Q: The target's only histidine sits on a helix, in the middle of the site. What is this protein, and what faces it?

A: It is a DUF1652 domain-containing protein from Pseudomonas, paired with an antibody Fv. All structures and binding effects here are computed, not measured.

Q: The target sequence is: MAISPLELRHIVECGFLPMQCRCSIDERGFLSIDLVDPASGRNLVAGGISVAELSTSRAIANFIAELKTKVASSSDANIRNTA

The starting Fv is: VH: EVQLVESGGGLIQPGGSLRLSCAASGLDFELAILSWVRQAPGKGLEWVSVIGFLDATAYADSVKGRFTISRDNSKNTLYLQMNSLRAEDTAVYYCARGHHWFDSWGQGTLVTVSS VL: DIQMTQSPSSLSASVGDRVTITCQASQDISDELNWYQQKPGKAPKLLIYDATNLHTGVPSRFSGSGSGTDFTFTISSLQPEDIATYYCQQGYTNPITFGQGTRLEIK

The two are predicted to dock like this:
Amino acid sequence: MAISPLELRHIVECGFLPMQCRCSIDERGFLSIDLVDPASGRNLVAGGISVAELSTSRAIANFIAELKTKVASSSDANIRNTA
Amino acid sequence: EVQLVESGGGLIQPGGSLRLSCAASGLDFELAILSWVRQAPGKGLEWVSVIGFLDATAYADSVKGRFTISRDNSKNTLYLQMNSLRAEDTAVYYCARGHHWFDSWGQGTLVTVSS
Amino acid sequence: DIQMTQSPSSLSASVGDRVTITCQASQDISDELNWYQQKPGKAPKLLIYDATNLHTGVPSRFSGSGSGTDFTFTISSLQPEDIATYYCQQGYTNPITFGQGTRLEIK
């Protein structure tokens, strides 16, 4: 069965629990994401992600894992002012 | 067609435990977003818990530490383990698909917590 | 937590009337507001998602509007089978919360 855009939005948004994730898919099939951890205040905004690249469970799992890694790295970067 | 069927409700004393089940069909269970939503008799709806992709979970504060949501993908079954039950947990418990919105619902199973 | 307040708590209307129910969120929830119908002894049924979108199989007499904090649900011409309690629900942030419900009766 093909994953609909609405189903994909739900899957992505609920892959980051308990963090809040807001996800939208535009009419051209590009996904935007705003991922916020309310407890820590950490956030990440990503856009321009083609839903065609998120057509399998593995692709979606890898995408979620990559973003979780970026949130952790962004939190570490928030401590440093300059590189 | 998505079908959700809850079971496991009943009468239990305060402090007791129950496990609810929700048998699901007509959906890709591994990818499904599944929630428990409850309704006390004559009252409104209250979200309880959600399990998402890769078993990410969240809980309402009123049940954190007492309730555990889980699922068995090989059986297409969602569970809610309810421990340390209180009178205020008395409600019809619905299994629902979704979290952002709930687009399929079971018929509910009644849990009554009374001495 | 985001509190959802519906108005009115109950209302009576005649078949064919235009019915309007409002829902107010305690903070900006963008368009992430959903509407449900619940008949006695039954599970809720999704009618409208993301403020304005009609769920599959829902009659076109049902509609929704609004964004931010103020949302409106409308039945353009009330039918006898529309007797139910209606709930709004925000999907913007955890915990997911519902309005207190609006009981709709036929005069």

How do they meet?

A: The heavy chain (HC) covers a helical face, including that histidine, His10, and reaches the loop residue Leu17. The light chain (LC) meets Leu6, Arg9 and the strand residues Gln20 and Arg22. Antibody residues always carry HC or LC, numbered sequentially along each chain; unlabelled residues are the target's.

Q: What does HC H100F do?

A: It ranks lower than the starting design. HC His100, in CDR-H3, rests against His10 and hydrogen-bonds to it through its backbone. With phenylalanine, no reliable complex emerges, so a larger, nonpolar ring may fit poorly here.

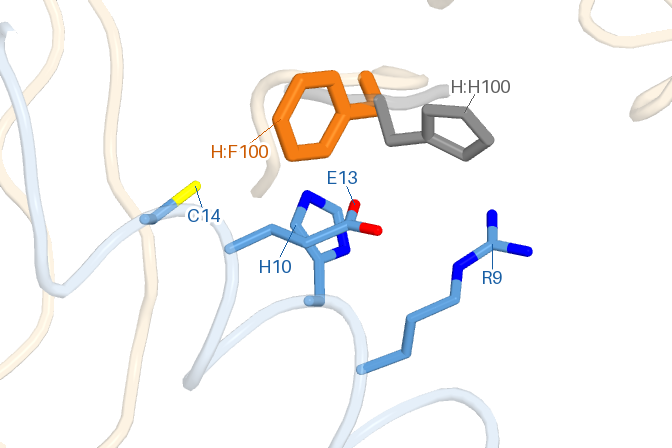
HC H100F near Arg9, His10 and Glu13, with the old side chain gray, the new one orange and target residues blue. Dashes in these pictures mark polar contacts in a single prediction; some don't hold up in repeat predictions, and the text doesn't count them.

Q: And HC F53N/A56Q?

A: The calculation strongly disfavors the pair. In CDR-H2, HC Phe53 lies across Ile11, Ser57, Ile60, Ala61 and Ile64, while HC Ala56 fits against Gly15 and Leu17. Polar amides probably suit this largely hydrophobic surface badly, but the variant's placement is uncertain and neither replacement is isolated.

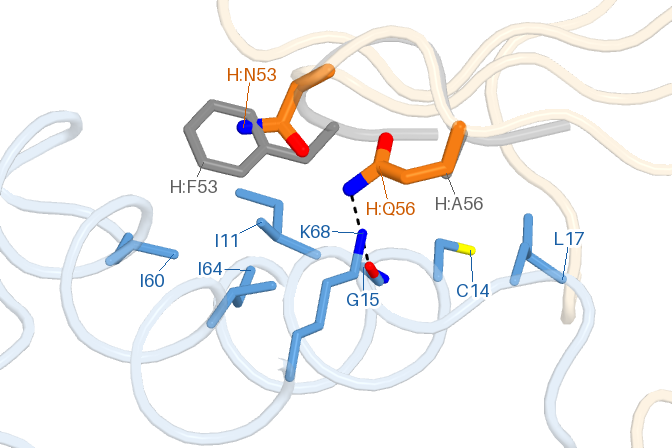
HC F53N/A56Q near Ile11, Gly15, Leu17, Ile60 and Ile64.

Q: How does HC T57Y/H100R fare?

A: Its rank is essentially unchanged. Either side chain at HC 57 only grazes Leu17 and Pro18. HC Arg100 keeps the backbone bond to His10 and forms a salt bridge with Glu13, but sits near the positive Arg9, which HC Trp101 stops touching. These effects may cancel.

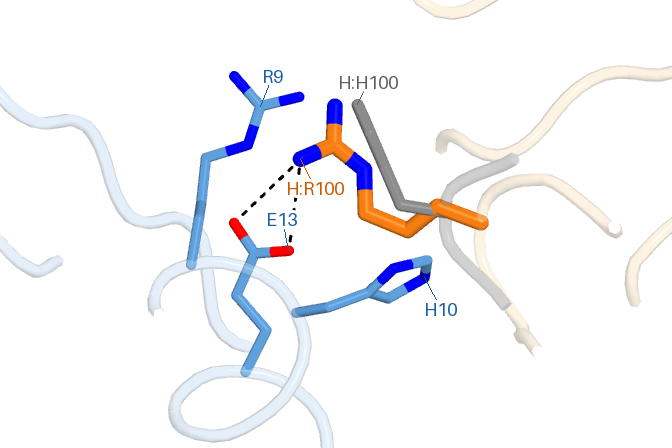
HC H100R with Arg9, His10 and Glu13.

Q: What about HC H99Y/LC H55Q?

A: This variant ranks higher and becomes the running best. HC Tyr99, like the histidine, touches Cys14 and makes a backbone bond to His10. Neither residue at LC 55, in CDR-L2, steadily contacts the target. LC Thr93 switches its hydrogen bond from Gln20 to Arg22, but the contacts do not explain the gain.

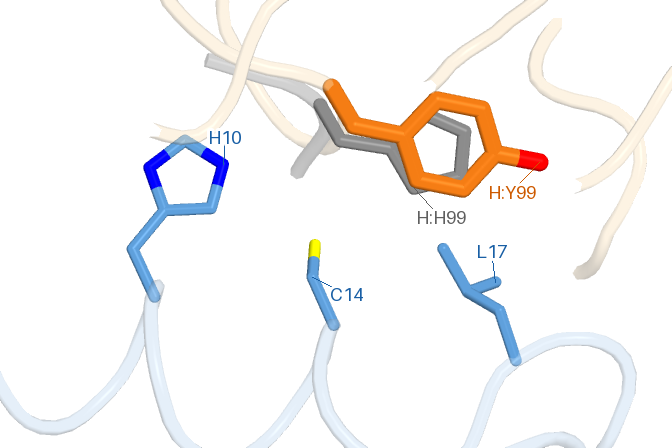
HC H99Y with His10, Cys14 and Leu17.

Q: What follows from LC D50N?

A: It is predicted to weaken binding. LC Asp50, in CDR-L2, forms a salt bridge with Arg9 that neutral asparagine loses. The backbone bonds from HC Tyr99 and HC His100 to His10 also disappear. A new salt bridge from LC Glu32 to Arg22 apparently does not compensate.

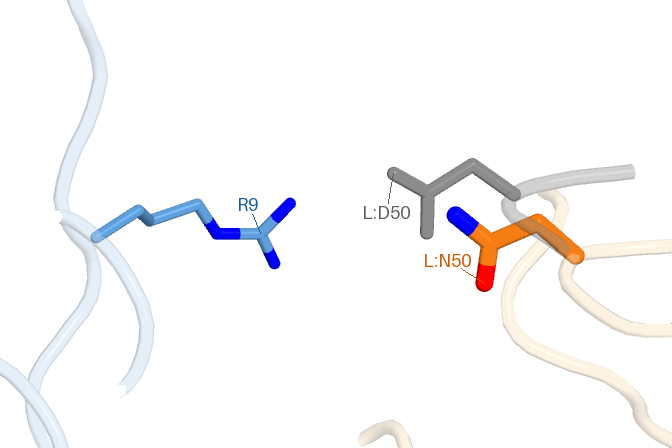
LC D50N beside Arg9.

Q: And HC V50N?

A: The variant ranks much lower. HC Val50, in CDR-H2, makes a hydrophobic contact with Leu17, and the asparagine version cannot be placed with confidence. The two side chains are similar in size, so polarity is the likely problem.

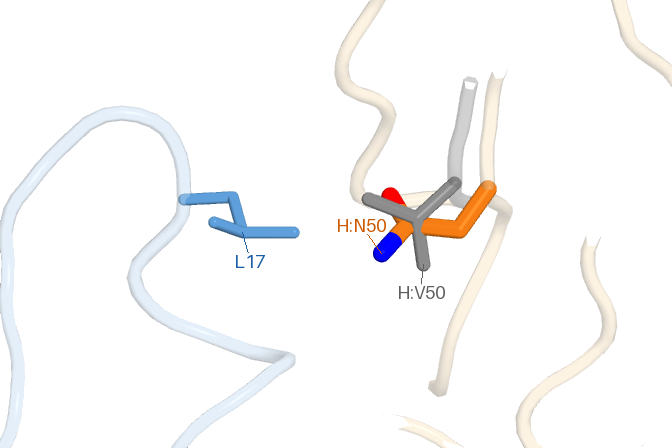
HC V50N beside Leu17.

Q: What happens with HC H100P/LC S30R?

A: The pair is favored by the calculation and joins the running best. HC Pro100 still rests on His10, but gives up the histidine's hydrogen bonds to His10 and, in this background, Glu13. HC Tyr99 also loses its backbone bond. LC 30, in CDR-L1, gains no steady contact. Proline may hold CDR-H3 in a suitable shape, though this pair cannot assign credit.

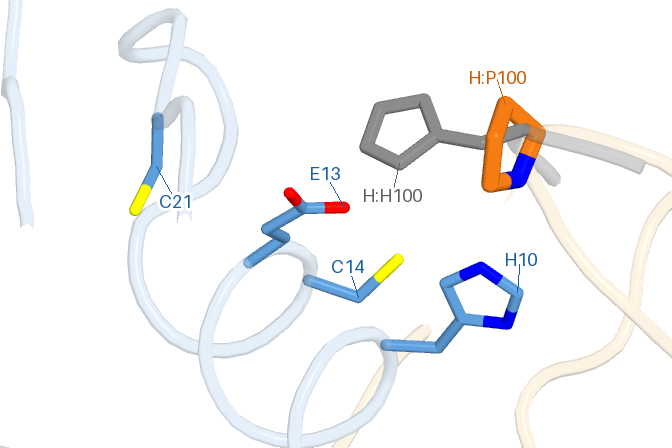
HC H100P with His10, Glu13 and Cys14.

Q: What does the reversion HC Y99H do?

A: It is predicted to strengthen binding and is carried forward. Both rings touch Cys14. Elsewhere, HC Leu54 reaches Ile64, HC Ile33 leaves Ile11, and LC Thr93 returns to Gln20. The smaller ring may let the interface settle better. LC Gln55 may therefore account for the earlier joint gain, although the background has changed.

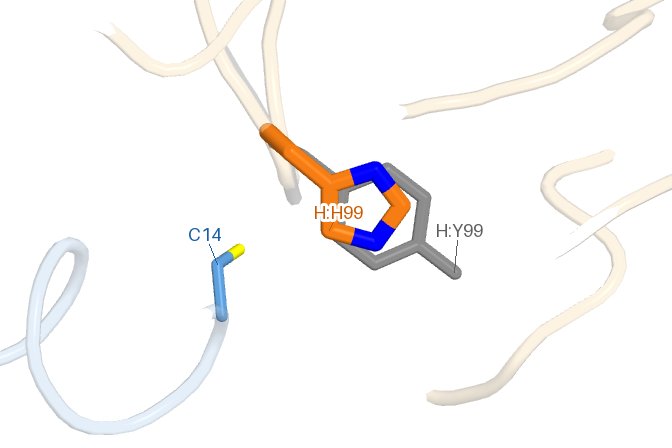
HC Y99H beside Cys14.

Q: And reverting with HC P100H/LC Q55H?

A: This variant is predicted to bind much more weakly. HC His100 recovers its bonds to His10 and Glu13, HC His99 bonds to His10, and LC Glu32 pairs with Arg9, while HC Leu54 loses Ile64. LC 55 still makes no steady contact. Extra polar contacts are thus no guarantee of a better rank.

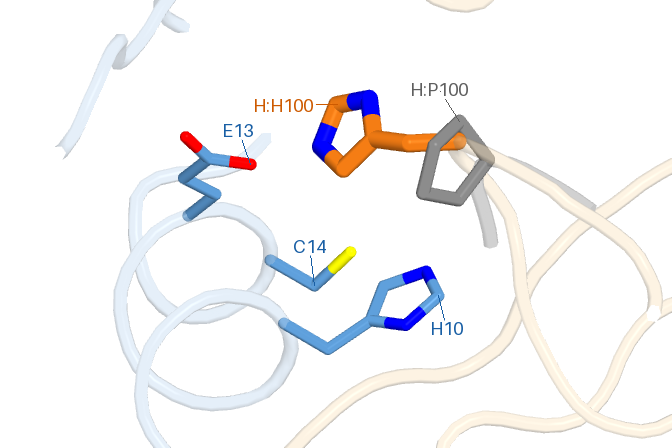
HC P100H with His10, Glu13 and Cys14.

Q: How does HC V50W/LC R30Y compare?

A: It ranks far below the running best. Tyrosine removes the positive charge of LC Arg30, which now lies near Arg22, and tryptophan replaces the compact valine against Leu17. No dependable binding arrangement is found. Crowding at HC 50 is plausible, but either replacement could be responsible.

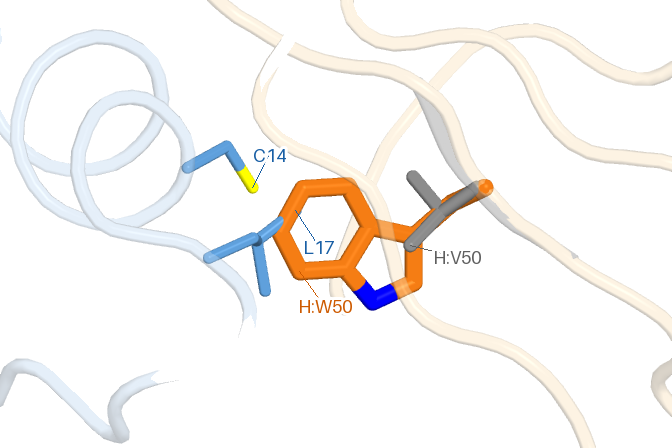
HC V50W near Cys14 and Leu17, with the variant laid onto the earlier design's pose.

Q: What about HC P100R?

A: The calculation heavily disfavors it. Trading proline's contact with His10 for arginine brings a salt bridge to Glu13 and restores the backbone bonds to His10, but puts a positive charge near Arg9. This single replacement shows that proline matters here, perhaps through its rigidity.

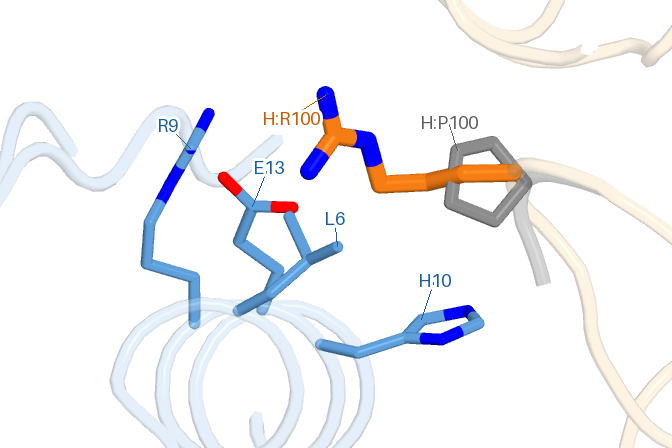
HC P100R with Leu6, Arg9, His10 and Glu13.

Q: And HC I33T/A58W?

A: Together they are predicted to weaken binding sharply. HC Ile33, in CDR-H1, lies against His10 and Cys14, and HC Ala58, in CDR-H2, against Leu17 and Pro18. Threonine offers less hydrophobic surface and tryptophan needs much more room. Either could explain why the model finds no convincing fit.

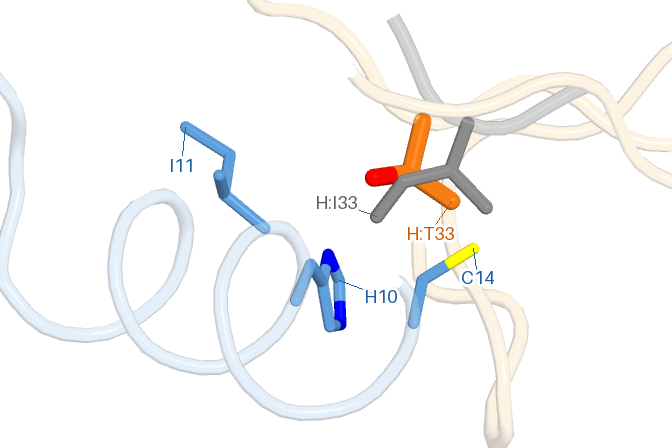
HC I33T with His10, Ile11 and Cys14.

Q: What comes of HC G52I/L54T?

A: It ranks much lower. HC Gly52 just brushes Cys14 and Leu17, while HC Leu54 covers Ala61 and Ile64. The variant's contacts are unresolved. Isoleucine may crowd or strain CDR-H2, and threonine may cover the hydrophobic patch less well.

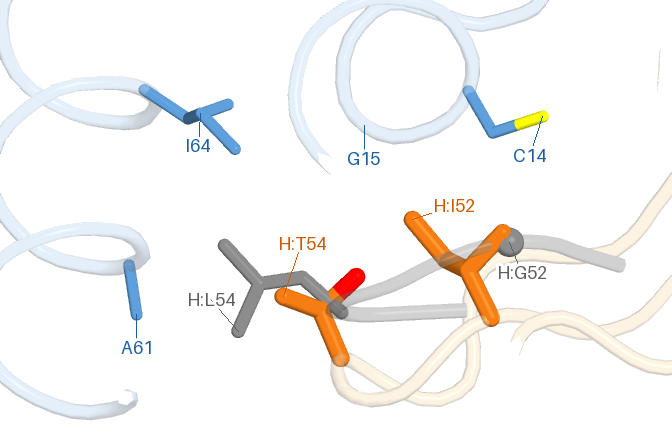
HC G52I/L54T with Cys14, Gly15, Ala61 and Ile64.

Q: What about HC V50I/T57A?

A: It ranks about level, so the running best stays. HC Ile50 keeps valine's contact with Leu17, consistent with a preference for modest, branched hydrophobic side chains. HC Ala57 remains as peripheral as threonine. Added backbone bonds from HC His99 to His10 and LC Asn94 to Gln20 bring no clear benefit.

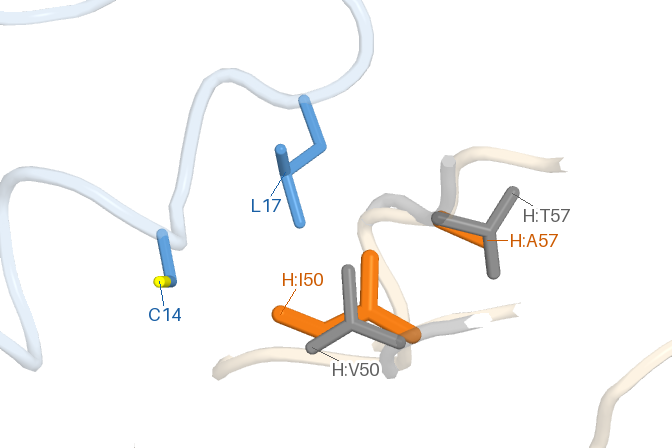
HC V50I/T57A near Cys14 and Leu17.

Q: And HC F53L/L54R?

A: The pair is strongly disfavored by the calculation, and its position on the target is unclear. Leucine offers less surface than phenylalanine to the patch around Ile11 and Ile60, and arginine brings charge toward Ala61 and Ile64. Both are plausible costs, but they cannot be separated.

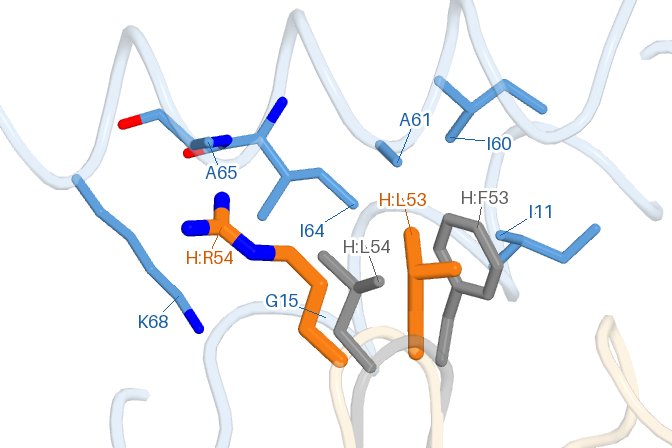
HC F53L/L54R near Ile11, Ile60, Ala61 and Ile64, with the variant laid onto the earlier design's pose.

Q: What does HC W101Y change?

A: Predicted binding stays about the same, and the replacement is not kept. HC Trp101, in CDR-H3, touches Leu6 and His10, whereas tyrosine reaches only His10. That position's contact with Leu6 seems dispensable.

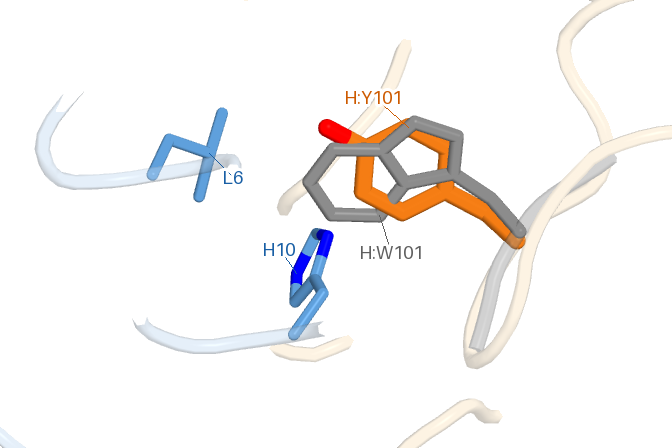
HC W101Y with Leu6 and His10.

Q: How does HC F53H/LC T93N fare?

A: It is predicted to bind more weakly. HC His53 keeps phenylalanine's neighbors and adds a hydrogen bond to the Ser57 backbone. In CDR-L3, LC Asn93 bonds to Arg22 where threonine bonded to Gln20. Burying a polar ring may be costly, though the LC replacement could also contribute.

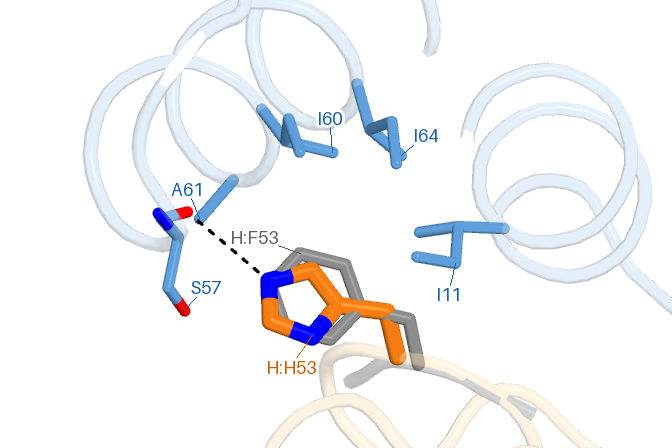
HC F53H with Ile11, Ser57, Ile60, Ala61 and Ile64.

Q: Which design is best overall?

A: The one carrying HC H100P/LC S30R/LC H55Q. It ranks far above the start, with moderate confidence in its predicted interface. Its sequence is: VH: EVQLVESGGGLIQPGGSLRLSCAASGLDFELAILSWVRQAPGKGLEWVSVIGFLDATAYADSVKGRFTISRDNSKNTLYLQMNSLRAEDTAVYYCARGHPWFDSWGQGTLVTVSS VL: DIQMTQSPSSLSASVGDRVTITCQASQDIRDELNWYQQKPGKAPKLLIYDATNLQTGVPSRFSGSGSGTDFTFTISSLQPEDIATYYCQQGYTNPITFGQGTRLEIK

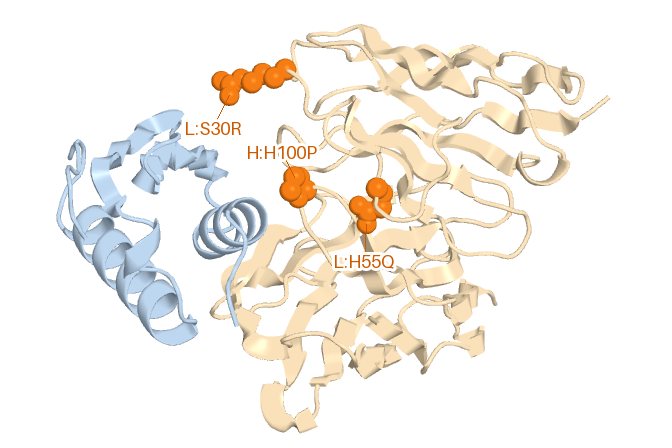
The whole final complex, with the target pale blue, the binder pale orange and side chains that differ from the start as orange spheres.

Q: What does this target want from a binder?

A: The predictions favor hydrophobic cover for its helices: HC Phe53 and HC Leu54 over the patch around Ala61 and Ile64, HC Leu31 at Ile11, and HC Ile33 at His10 and Cys14. Near Leu17, they favor valine or isoleucine at HC 50, with small residues retained at HC 52, 56 and 58. Much of this evidence comes from paired replacements.

Around His10 and Cys14, they favor histidine at HC 99, proline at HC 100 and tryptophan or tyrosine at HC 101. LC Tyr92 and LC Thr93 supply hydrogen bonds to the strand at Gln20 and Arg22. An acid is preferred at LC 50, although its salt bridge to Arg9 is not a steady feature of the final model. The individual contributions of LC Arg30 and LC Gln55 remain unclear.

The predictions argue against polar or charged groups on the hydrophobic patches, extra bulk near Leu17, and giving up HC Pro100 to gain hydrogen bonds or a salt bridge.